A phenylalanine with arginines just before it and a glutamine just after lies on a strand of TolA, a protein from Desulfovibrionaceae. That short stretch offers a binder an aromatic ring, positive charge and a strand edge within a few residues. The trials below tested edits to a small designed protein aimed at this region. Each was compared with the template, meaning the best design so far, and only an improvement replaced it. All the structures, and all the gains, losses and ties in binding, are computed estimates, not measurements.

Target, TolA: MAQKTKAELEAEAKAKAEAEKKEKAELKAEAKAEAKAEFEAEAKAKVEAEAKAKAEAELETKEPEVEKMHKIIIPSSAEFDGKEDVFLNANGRRFQIQRDVEVEVPKIVINVLKDAVKTEQITDEAGRITGTRDVRRYPFQTLDD

Starting binder, the first template: SPKYGVYPPNPKFDKLDDLLREYGYYNDPDVQHNASYFRYYAADVPADEYEDYLKIFKRYLKEGDKEGFVEELKRLYRELKRRR

A model of the two together, with the target as the first chain:
Amino acid sequence: MAQKTKAELEAEAKAKAEAEKKEKAELKAEAKAEAKAEFEAEAKAKVEAEAKAKAEAELETKEPEVEKMHKIIIPSSAEFDGKEDVFLNANGRRFQIQRDVEVEVPKIVINVLKDAVKTEQITDEAGRITGTRDVRRYPFQTLDD
Amino acid sequence: SPKYGVYPPNPKFDKLDDLLREYGYYNDPDVQHNASYFRYYAADVPADEYEDYLKIFKRYLKEGDKEGFVEELKRLYRELKRRR
């Protein structure tokens, strides 16, 4: 068994004490950081929950307005499915609209019909693509009252 | 006569709409056109078959392949129309 000097024993004791002090400080700092992170996460979750609850309350208190209706006709076309009813989705509202007959629809339907475009290629006599154009997927006629 | 959201409620349609929103295609006119026809013709598809379609769609959407997704919607609703 190797003999240690008094100076070596004192140095080992001091190093051990410093290591223990450092370890305690690190554990305390880690616990404080964890508690801070938990507090900040809880505060953020509370703010998000309050914002969600406020938005839901505002939605529930709004009264529906009477929608103005517009008379239109959507003609049949020669395209595939061009004789089928027109099926639209606008903000989760889903419409089925007959073709070739007068139909009364709200403005949102007219806006969706106008926005429903397809891009067609423009070709020359040689079949080369010279450009594109947007055309309405569902052409429709508005009717006078 | 007026027409408003005459479609019967169907949870399948909400699942598709959620998938479109997740990947940012809900407001795309070509996507909505073909999705609307798919929803109509897929209304009576069994739930397990419908979930398989959603998995196929998700694969296209994860890849960012809008054209492939639209073509798959067309292929499927045309096939489902023939079953009627």

Trial 1 combined Y7M in a loop of the binder, D14W in its first helix and Q32T in its second. The variant was predicted to associate less readily with the target than the template did. Neither version was placed confidently enough to read its contacts, so the loss of a tyrosine, an aspartate and a glutamine could not be tied to any target residue. The template stayed as it was.

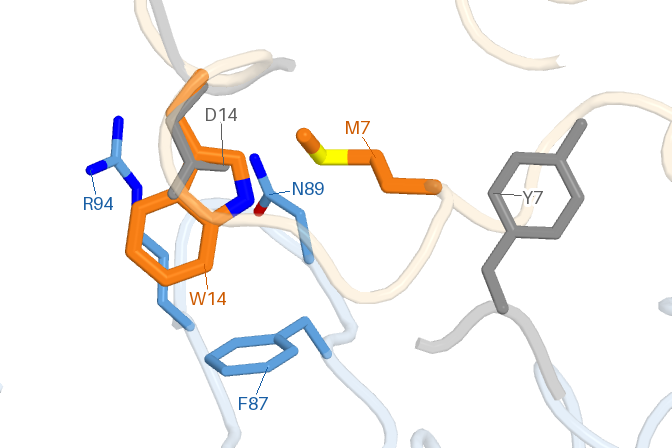
Close-up of Y7M and D14W, with the old side chains in gray, the new ones in orange and the target's Phe87, Asn89 and Arg94 in blue. Here and below, any dashes link polar atoms that lie close in one sampled model; the discussion ignores those that don't recur across predictions.

Trial 2 brought together P2M in the N-terminal loop, Y4G in the first strand and S36V in the second helix. Basically, the set was predicted to push binding downward. Again no reliable contacts were available for either version. Y4G did remove an entire aromatic side chain, which may have cost contact surface, but the three edits could not be separated. None was kept.

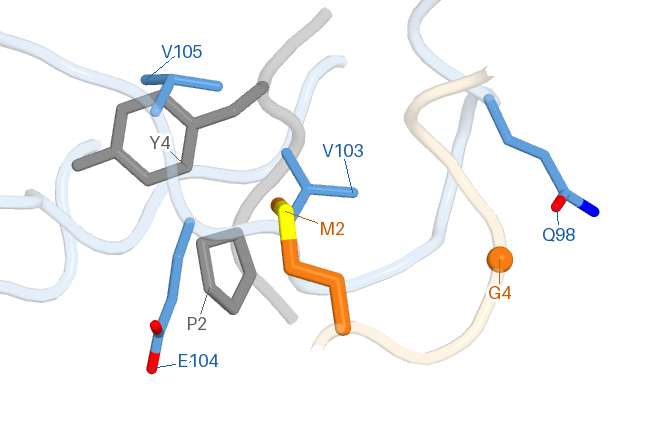
Close-up of P2M and Y4G beside the target's Gln98, Val103, Glu104 and Val105.

Trial 3 paired G5W in the first strand with R39I in the second helix. Adding them to the binder was predicted to make binding tighter, and both entered the template. The pose could now be read. The backbone of Trp5 hydrogen-bonded with the backbone of the target's Gln96 while its ring lay against that residue, and Ile39 rested on the target's Arg94. Replacing Arg39 also removed a positive charge from near Arg94, which may have helped. The gain belongs to the pair.

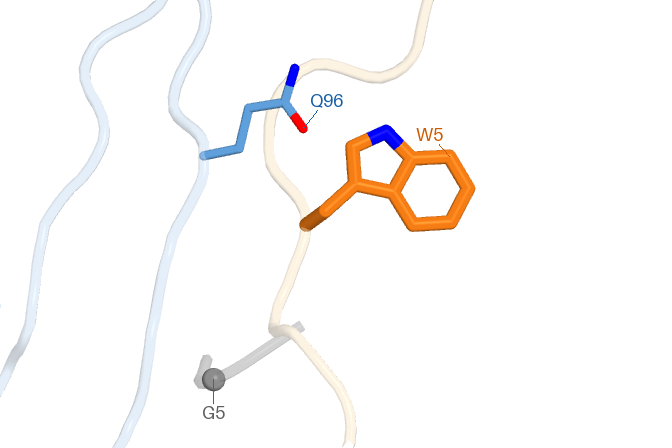
Close-up of G5W beside the target's Gln96.

Trial 4 joined V6E in the first strand to Y77W in the last helix. This variant was predicted to associate far more readily than the template, and it became the new one. Val6 had touched only the target's Phe95; Glu6 kept that contact and added a salt bridge, a pairing of opposite charges, with the target's Arg93. Tyr77 had touched the target's Phe80 and hydrogen-bonded to Asp81, whereas Trp77 simply packed against Asp81. The new charge pairing is a plausible source of the gain, though Y77W was never tested alone.

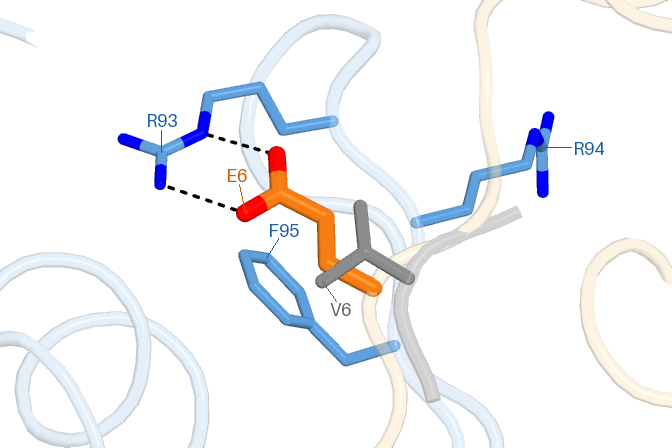
Close-up of V6E beside the target's Arg93, Arg94 and Phe95.

Trial 5 tried Y4F in the first strand with P29D at the second helix. Basically, the pair was predicted to push binding nowhere, so the template was unchanged. Phe4 kept Tyr4's contacts with the target's Phe95, Val105 and Pro106, exchanging Met69 for Ile97. Pro29 had touched only Val117; Asp29 also reached Ala116, hydrogen-bonded to the backbone of Val117 and formed a salt bridge with Arg137. The contacts do not explain why these additions brought no predicted gain.

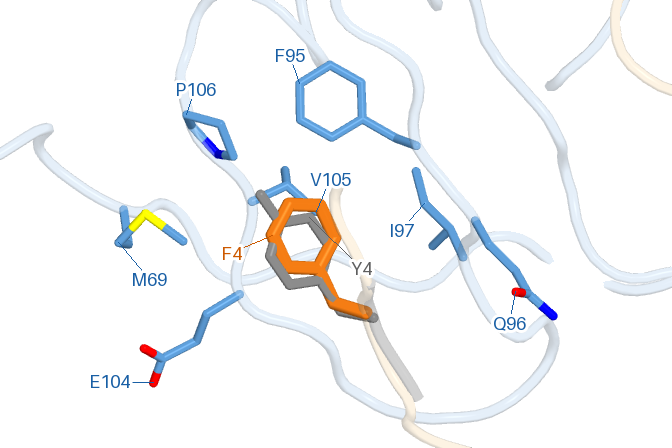
Close-up of Y4F beside the target's Met69, Phe95, Gln96, Ile97, Glu104, Val105 and Pro106.

Trial 6 combined W5Q in the first strand with P29D and S36N in the second helix. Adding all three was predicted to make binding tighter, and all were carried forward. Gln5 kept Trp5's backbone pairing and packing with the target's Gln96. Asp29 formed its salt bridge with Arg137 again. Ser36 had only touched Phe87; Asn36 also packed on Leu88 and hydrogen-bonded to the backbone of Phe87 and to Arg94. An amide able to make several polar contacts may suit this spot, but the improvement cannot be divided among the edits.

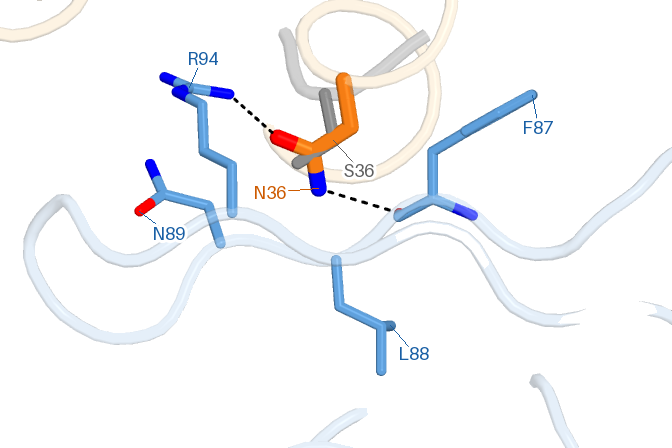
Close-up of S36N beside the target's Phe87, Leu88, Asn89 and Arg94.

Trial 7 tested E6V together with N36S, in the first strand and second helix. The variant was predicted to associate far less readily than the template, which therefore stood. Val6 still touched the target's Phe95 but lost the salt bridge with Arg93. Ser36 kept its contact with Phe87 and a hydrogen bond to Arg94, but not the bond to Phe87's backbone or the packing on Leu88. The binder's Ser1 and Pro2 also lost hydrogen bonds to the target. Leaving Arg93's charge unpaired probably contributed.

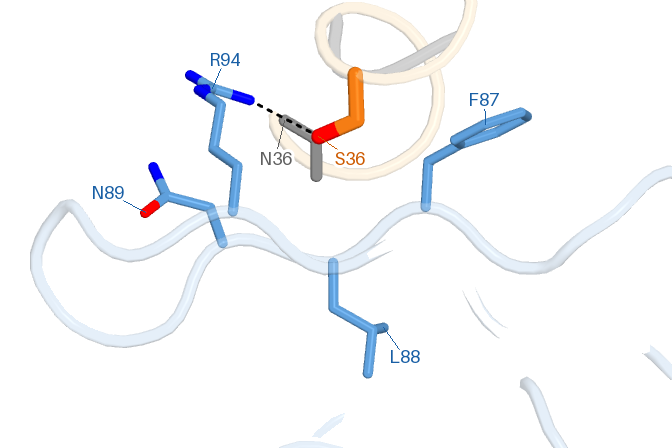
Close-up of N36S beside the target's Phe87, Leu88, Asn89 and Arg94.

Trial 8 placed D29I and Y37F in the second helix. Basically, binding was predicted to go nowhere, and neither edit was adopted. Ile29 gave up Asp29's salt bridge with the target's Arg137 but still packed on that residue, Val117 and Lys118, and added Ala116. Phe37 kept Tyr37's packing on Glu84 and Phe87 while losing a hydrogen bond to the backbone of Asp85. Retained packing may have offset the lost polar contacts.

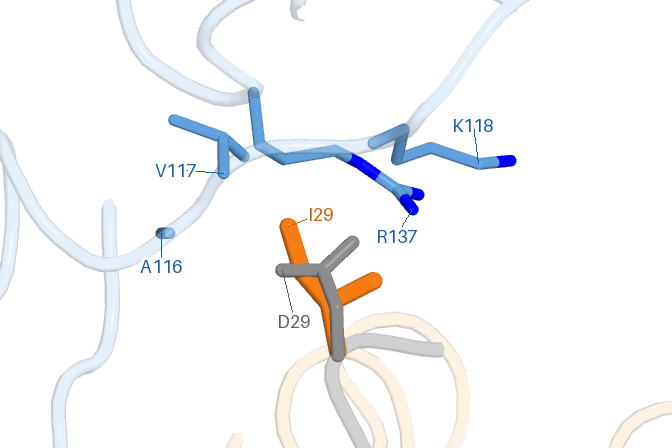
Close-up of D29I beside the target's Ala116, Val117, Lys118 and Arg137.

Trial 9 grouped Y7E in the loop after the first strand with N36L and Y37T in the second helix. Adding these edits was predicted to make binding much weaker, so the template held. Glu7 kept its backbone pairing with the target's Arg94 but lost Tyr7's contact with Gln96. Leu36 packed on Phe87, Leu88, Asn89 and Arg94, yet made none of Asn36's hydrogen bonds. Thr37 had only a slight contact with Phe87, where Tyr37 had covered Phe87 and Glu84 and bonded to Asp85's backbone. The small threonine probably left surface uncovered, though the loss was shared.

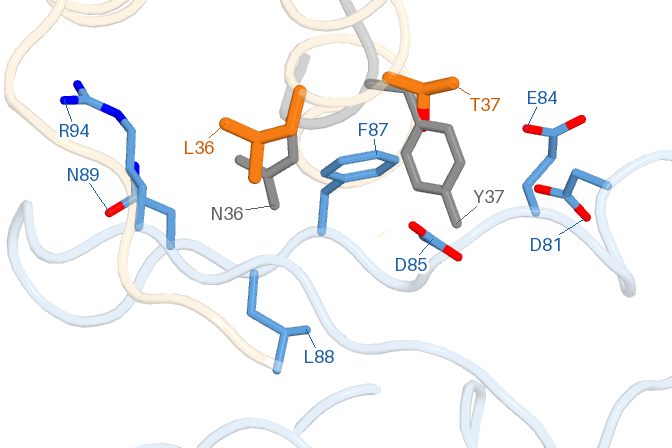
Close-up of N36L and Y37T beside the target's Asp81, Glu84, Asp85, Phe87, Leu88, Asn89 and Arg94.

Trial 10 combined Q5V in the first strand, D17E in the first helix and H33G in the second. This variant was predicted to associate far less readily than the template, and was set aside. Val5 preserved the backbone pairing with the target's Gln96 but not the side-chain packing. Glu17 matched Asp17, with a hydrogen bond to Asn89 and a salt bridge with Arg94. Gly33 lost His33's hydrogen bond to Tyr138 and nearly all its contact with Arg137 and Tyr138. Having no side chain, glycine could do little there.

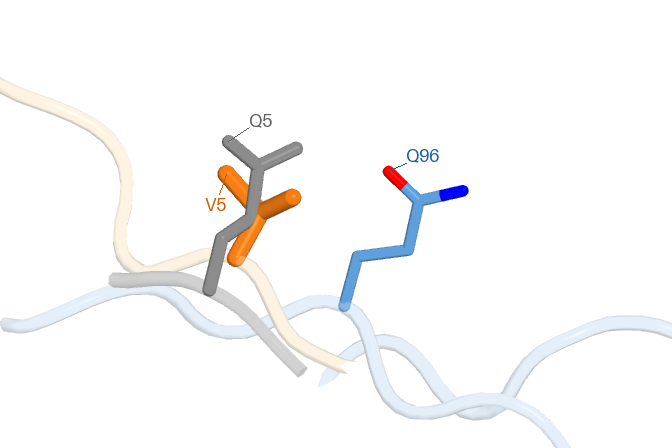
Close-up of Q5V beside the target's Gln96.

Trial 11 put E6Y in the first strand alongside D17E in the first helix. Basically, the pair was predicted to push binding sharply downward, and the template remained. Tyr6 lay against the target's Arg93 and Phe95, but an uncharged ring could not replace Glu6's salt bridge with Arg93, a likely part of the loss. Glu17 again kept Asp17's contacts with Asn89 and Arg94, although that alone does not clear it of blame.

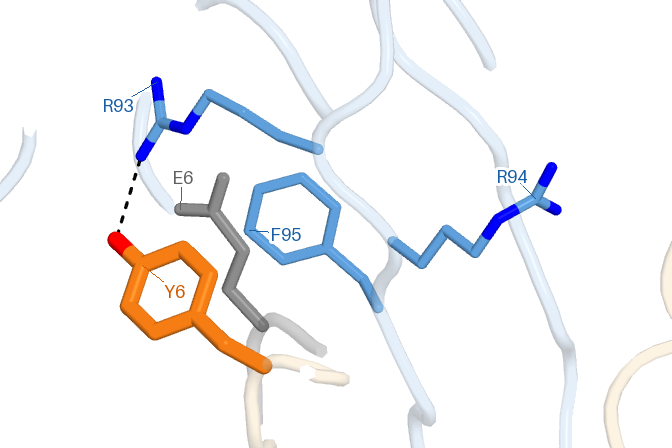
Close-up of E6Y beside the target's Arg93, Arg94 and Phe95.

Trial 12 tested E6D in the first strand, Y7H in the adjoining loop and N36E in the second helix. Adding them was predicted to make binding much weaker, so none was kept. Asp6 retained the salt bridge with the target's Arg93 and the contact with Phe95, but sat near the like charge of Glu67. His7 lost Tyr7's packing on Gln96. Glu36 gained a salt bridge with Arg94 and a hydrogen bond to Asn89, but lost Asn36's bond to Phe87's backbone. Repulsion from Glu67 may have contributed; the contacts do not account for so large a drop.

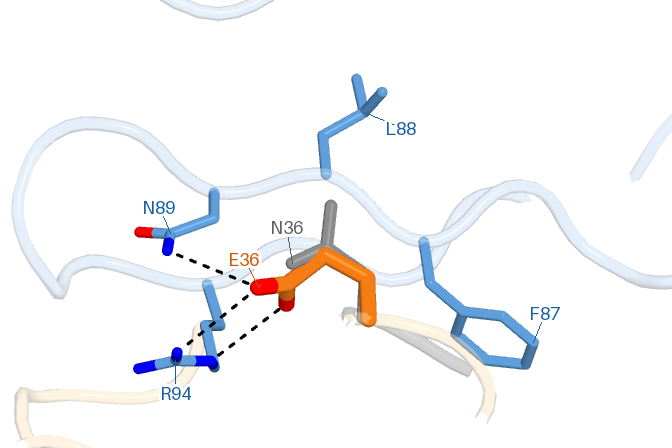
Close-up of N36E beside the target's Phe87, Leu88, Asn89 and Arg94.

Trial 13 joined P2Q in the N-terminal loop to D29E in the second helix. The variant was predicted to associate less readily than the template, which was retained. Pro2 had packed on the target's Gln96 and used its backbone to hydrogen-bond with Gln98; Gln2 kept only a faint contact with Gln98. Glu29 held the salt bridge with Arg137 and the packing on Val117, swapping Lys118 for Ala116. The clearer loss of contact was at the N-terminus, where Ser1 also lost its hydrogen bonds.

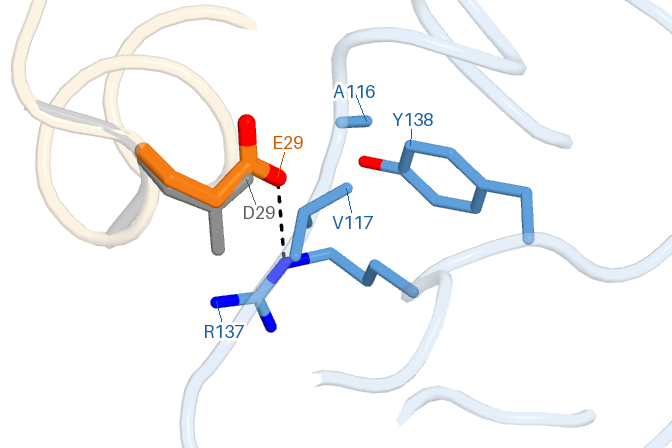
Close-up of D29E beside the target's Ala116, Val117, Arg137 and Tyr138.

Trial 14 paired E6K in the first strand with D30N in the second helix. Basically, the two were predicted to push binding strongly downward, and the template was unchanged. Lys6 still touched the target's Phe95 but placed a positive charge near Arg93, where Glu6 had paired with it. Asn30 replaced Asp30's salt bridge with Arg137 by a hydrogen bond. Repulsion at Arg93 is a reasonable partial explanation.

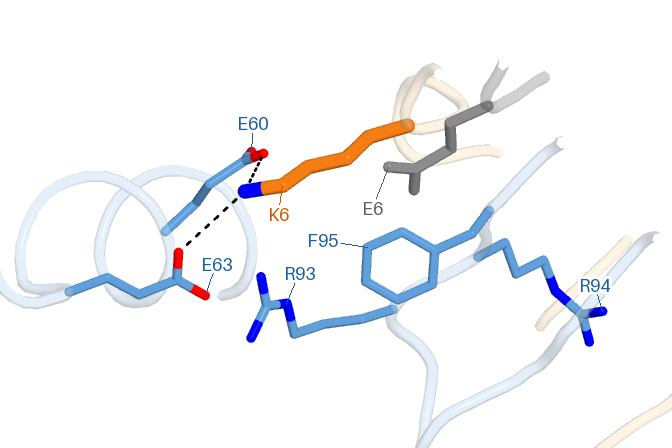
Close-up of E6K beside the target's Glu60, Glu63, Arg93, Arg94 and Phe95.

Trial 15 combined E6D in the first strand with Y7L in the neighboring loop. Adding both was predicted to make binding weaker, and neither went forward. Asp6 kept the salt bridge with the target's Arg93 and the contact with Phe95. Leu7 kept the backbone pairing and packing with Arg94, exchanging Gln96 for Phe95. Most local contacts survived, so they do not clearly explain the decline.

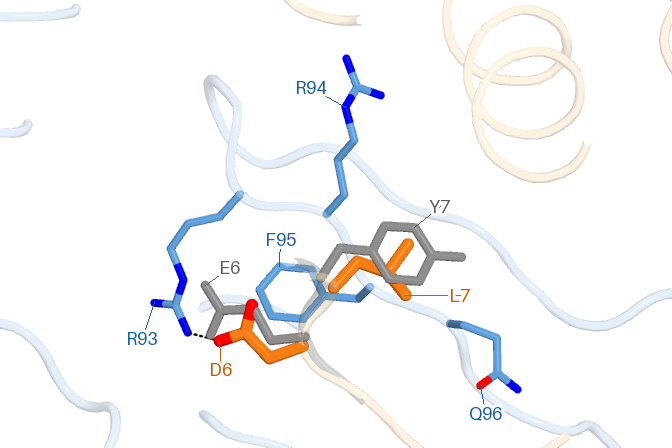
Close-up of E6D and Y7L beside the target's Arg93, Arg94, Phe95 and Gln96.

Trial 16 set K3L in the N-terminal loop beside E6I in the first strand. The variant was predicted to associate far less readily than the template, so the template stood. Lys3 had paired through its backbone with the target's Gln98 and packed on Val101; Leu3 made only faint contact with Gln96 and Ile97. Ile6 lost both the salt bridge with Arg93 and the packing on Phe95. An uncharged side chain could not answer Arg93, but the damage at position 3 may have mattered too.

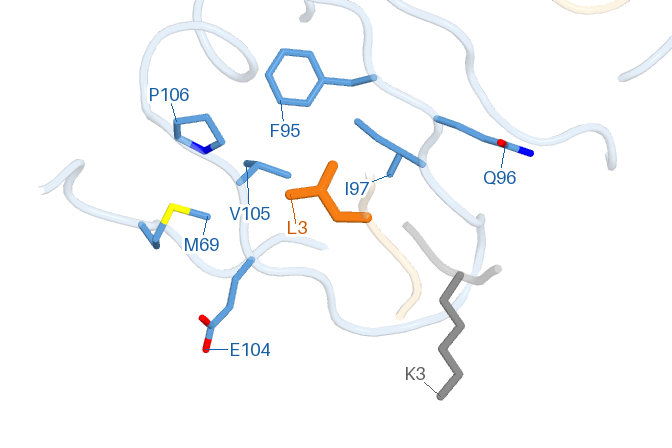
Close-up of K3L beside the target's Met69, Phe95, Gln96, Ile97, Glu104, Val105 and Pro106.

Trial 17 grouped E6W in the first strand, H33E in the second helix and R78N in the last. Basically, the group was predicted to push binding far downward, and it was dropped. The variant's pose was too uncertain to interpret. In the template, Glu6 paired with the target's Arg93, His33 contacted Arg137 and Tyr138, and Arg78 packed on Phe80 and paired with Asp81. Two of the edits removed charges that matched the target's, which may have hurt.

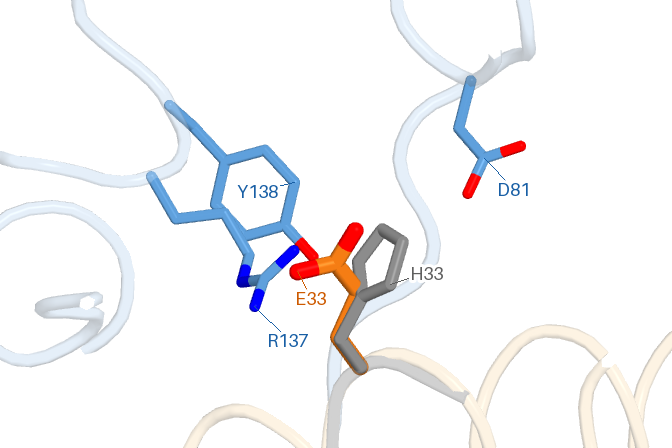
Close-up of H33E beside the target's Asp81, Arg137 and Tyr138.

Trial 18 combined Y26E in a loop, D30W in the second helix and R78K in the last. Adding them was predicted to make binding weaker, and the template was kept. Glu26 lost Tyr26's hydrogen bond to the target's Asn89 and held no lasting contact. Trp30 packed on Phe80 and Arg137 but gave up Asp30's salt bridge with Arg137. Lys78 still packed on Phe80 but lost Arg78's salt bridge with Asp81. Lost charge pairing may have outweighed the added packing.

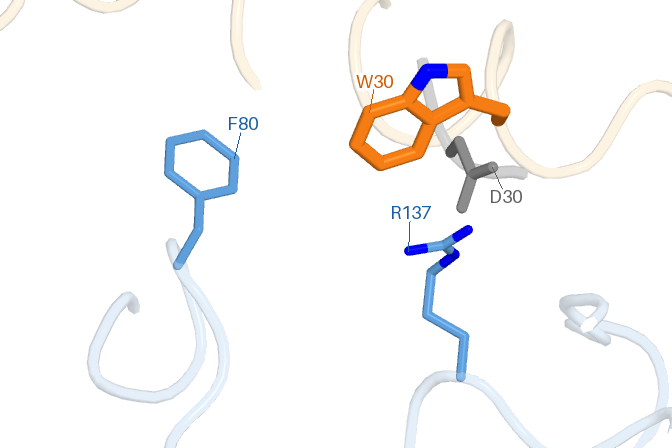
Close-up of D30W beside the target's Phe80 and Arg137.

The overall best was therefore the design from trial 6, predicted to bind far better than the starting binder: SPKYQEYPPNPKFDKLDDLLREYGYYNDDDVQHNANYFIYYAADVPADEYEDYLKIFKRYLKEGDKEGFVEELKRLWRELKRRR

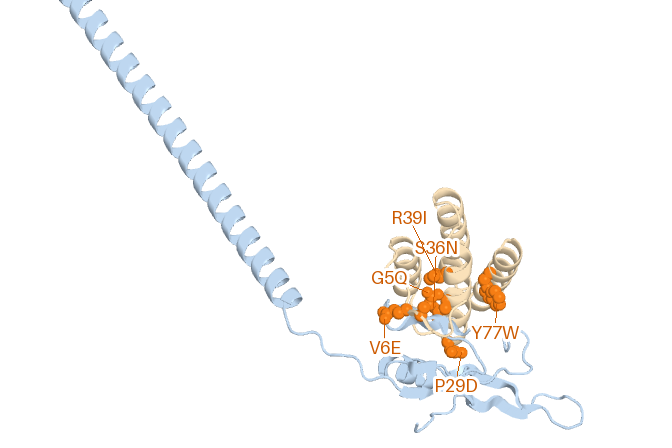
The whole final complex, with the target in pale blue, the binder in pale orange and the side chains that differ from the start as orange spheres.

The predictions favor a binder whose first strand pairs with the target's strand around Arg94 to Gln98 and presents a glutamate at position 6 to Arg93. Every replacement tried there fared worse, always alongside other edits. Neutral side chains lost the salt bridge and lysine brought like charge. Aspartate kept the bridge and still lost, so negative charge alone may not be enough. At position 5, tryptophan and then glutamine came in with improvements, while valine came with a decline. Tyr7 is best left alone, since no substitute was predicted to help.

On the second helix, position 36 favors asparagine, which can both pack and hydrogen-bond around Phe87 and Arg94; serine, leucine and glutamate all appeared in weaker variants. Position 37 seems to want an aromatic ring: phenylalanine was tolerated, but threonine came with a large loss. Near Arg137, aspartate at position 30 and histidine at 33 are the safer choices. Position 29 is more forgiving, as isoleucine was neutral there despite losing a salt bridge. In the last helix, Arg78 suits Phe80 and Asp81, and both of its replacements came with losses.

What to avoid, then, is positive or uncharged chemistry facing Arg93, very small side chains at positions 33 and 37, and disruption of the N-terminal loop's contacts with Gln98. Most of these edits were tested in combination, so each lesson is a lead to test singly, not a settled rule.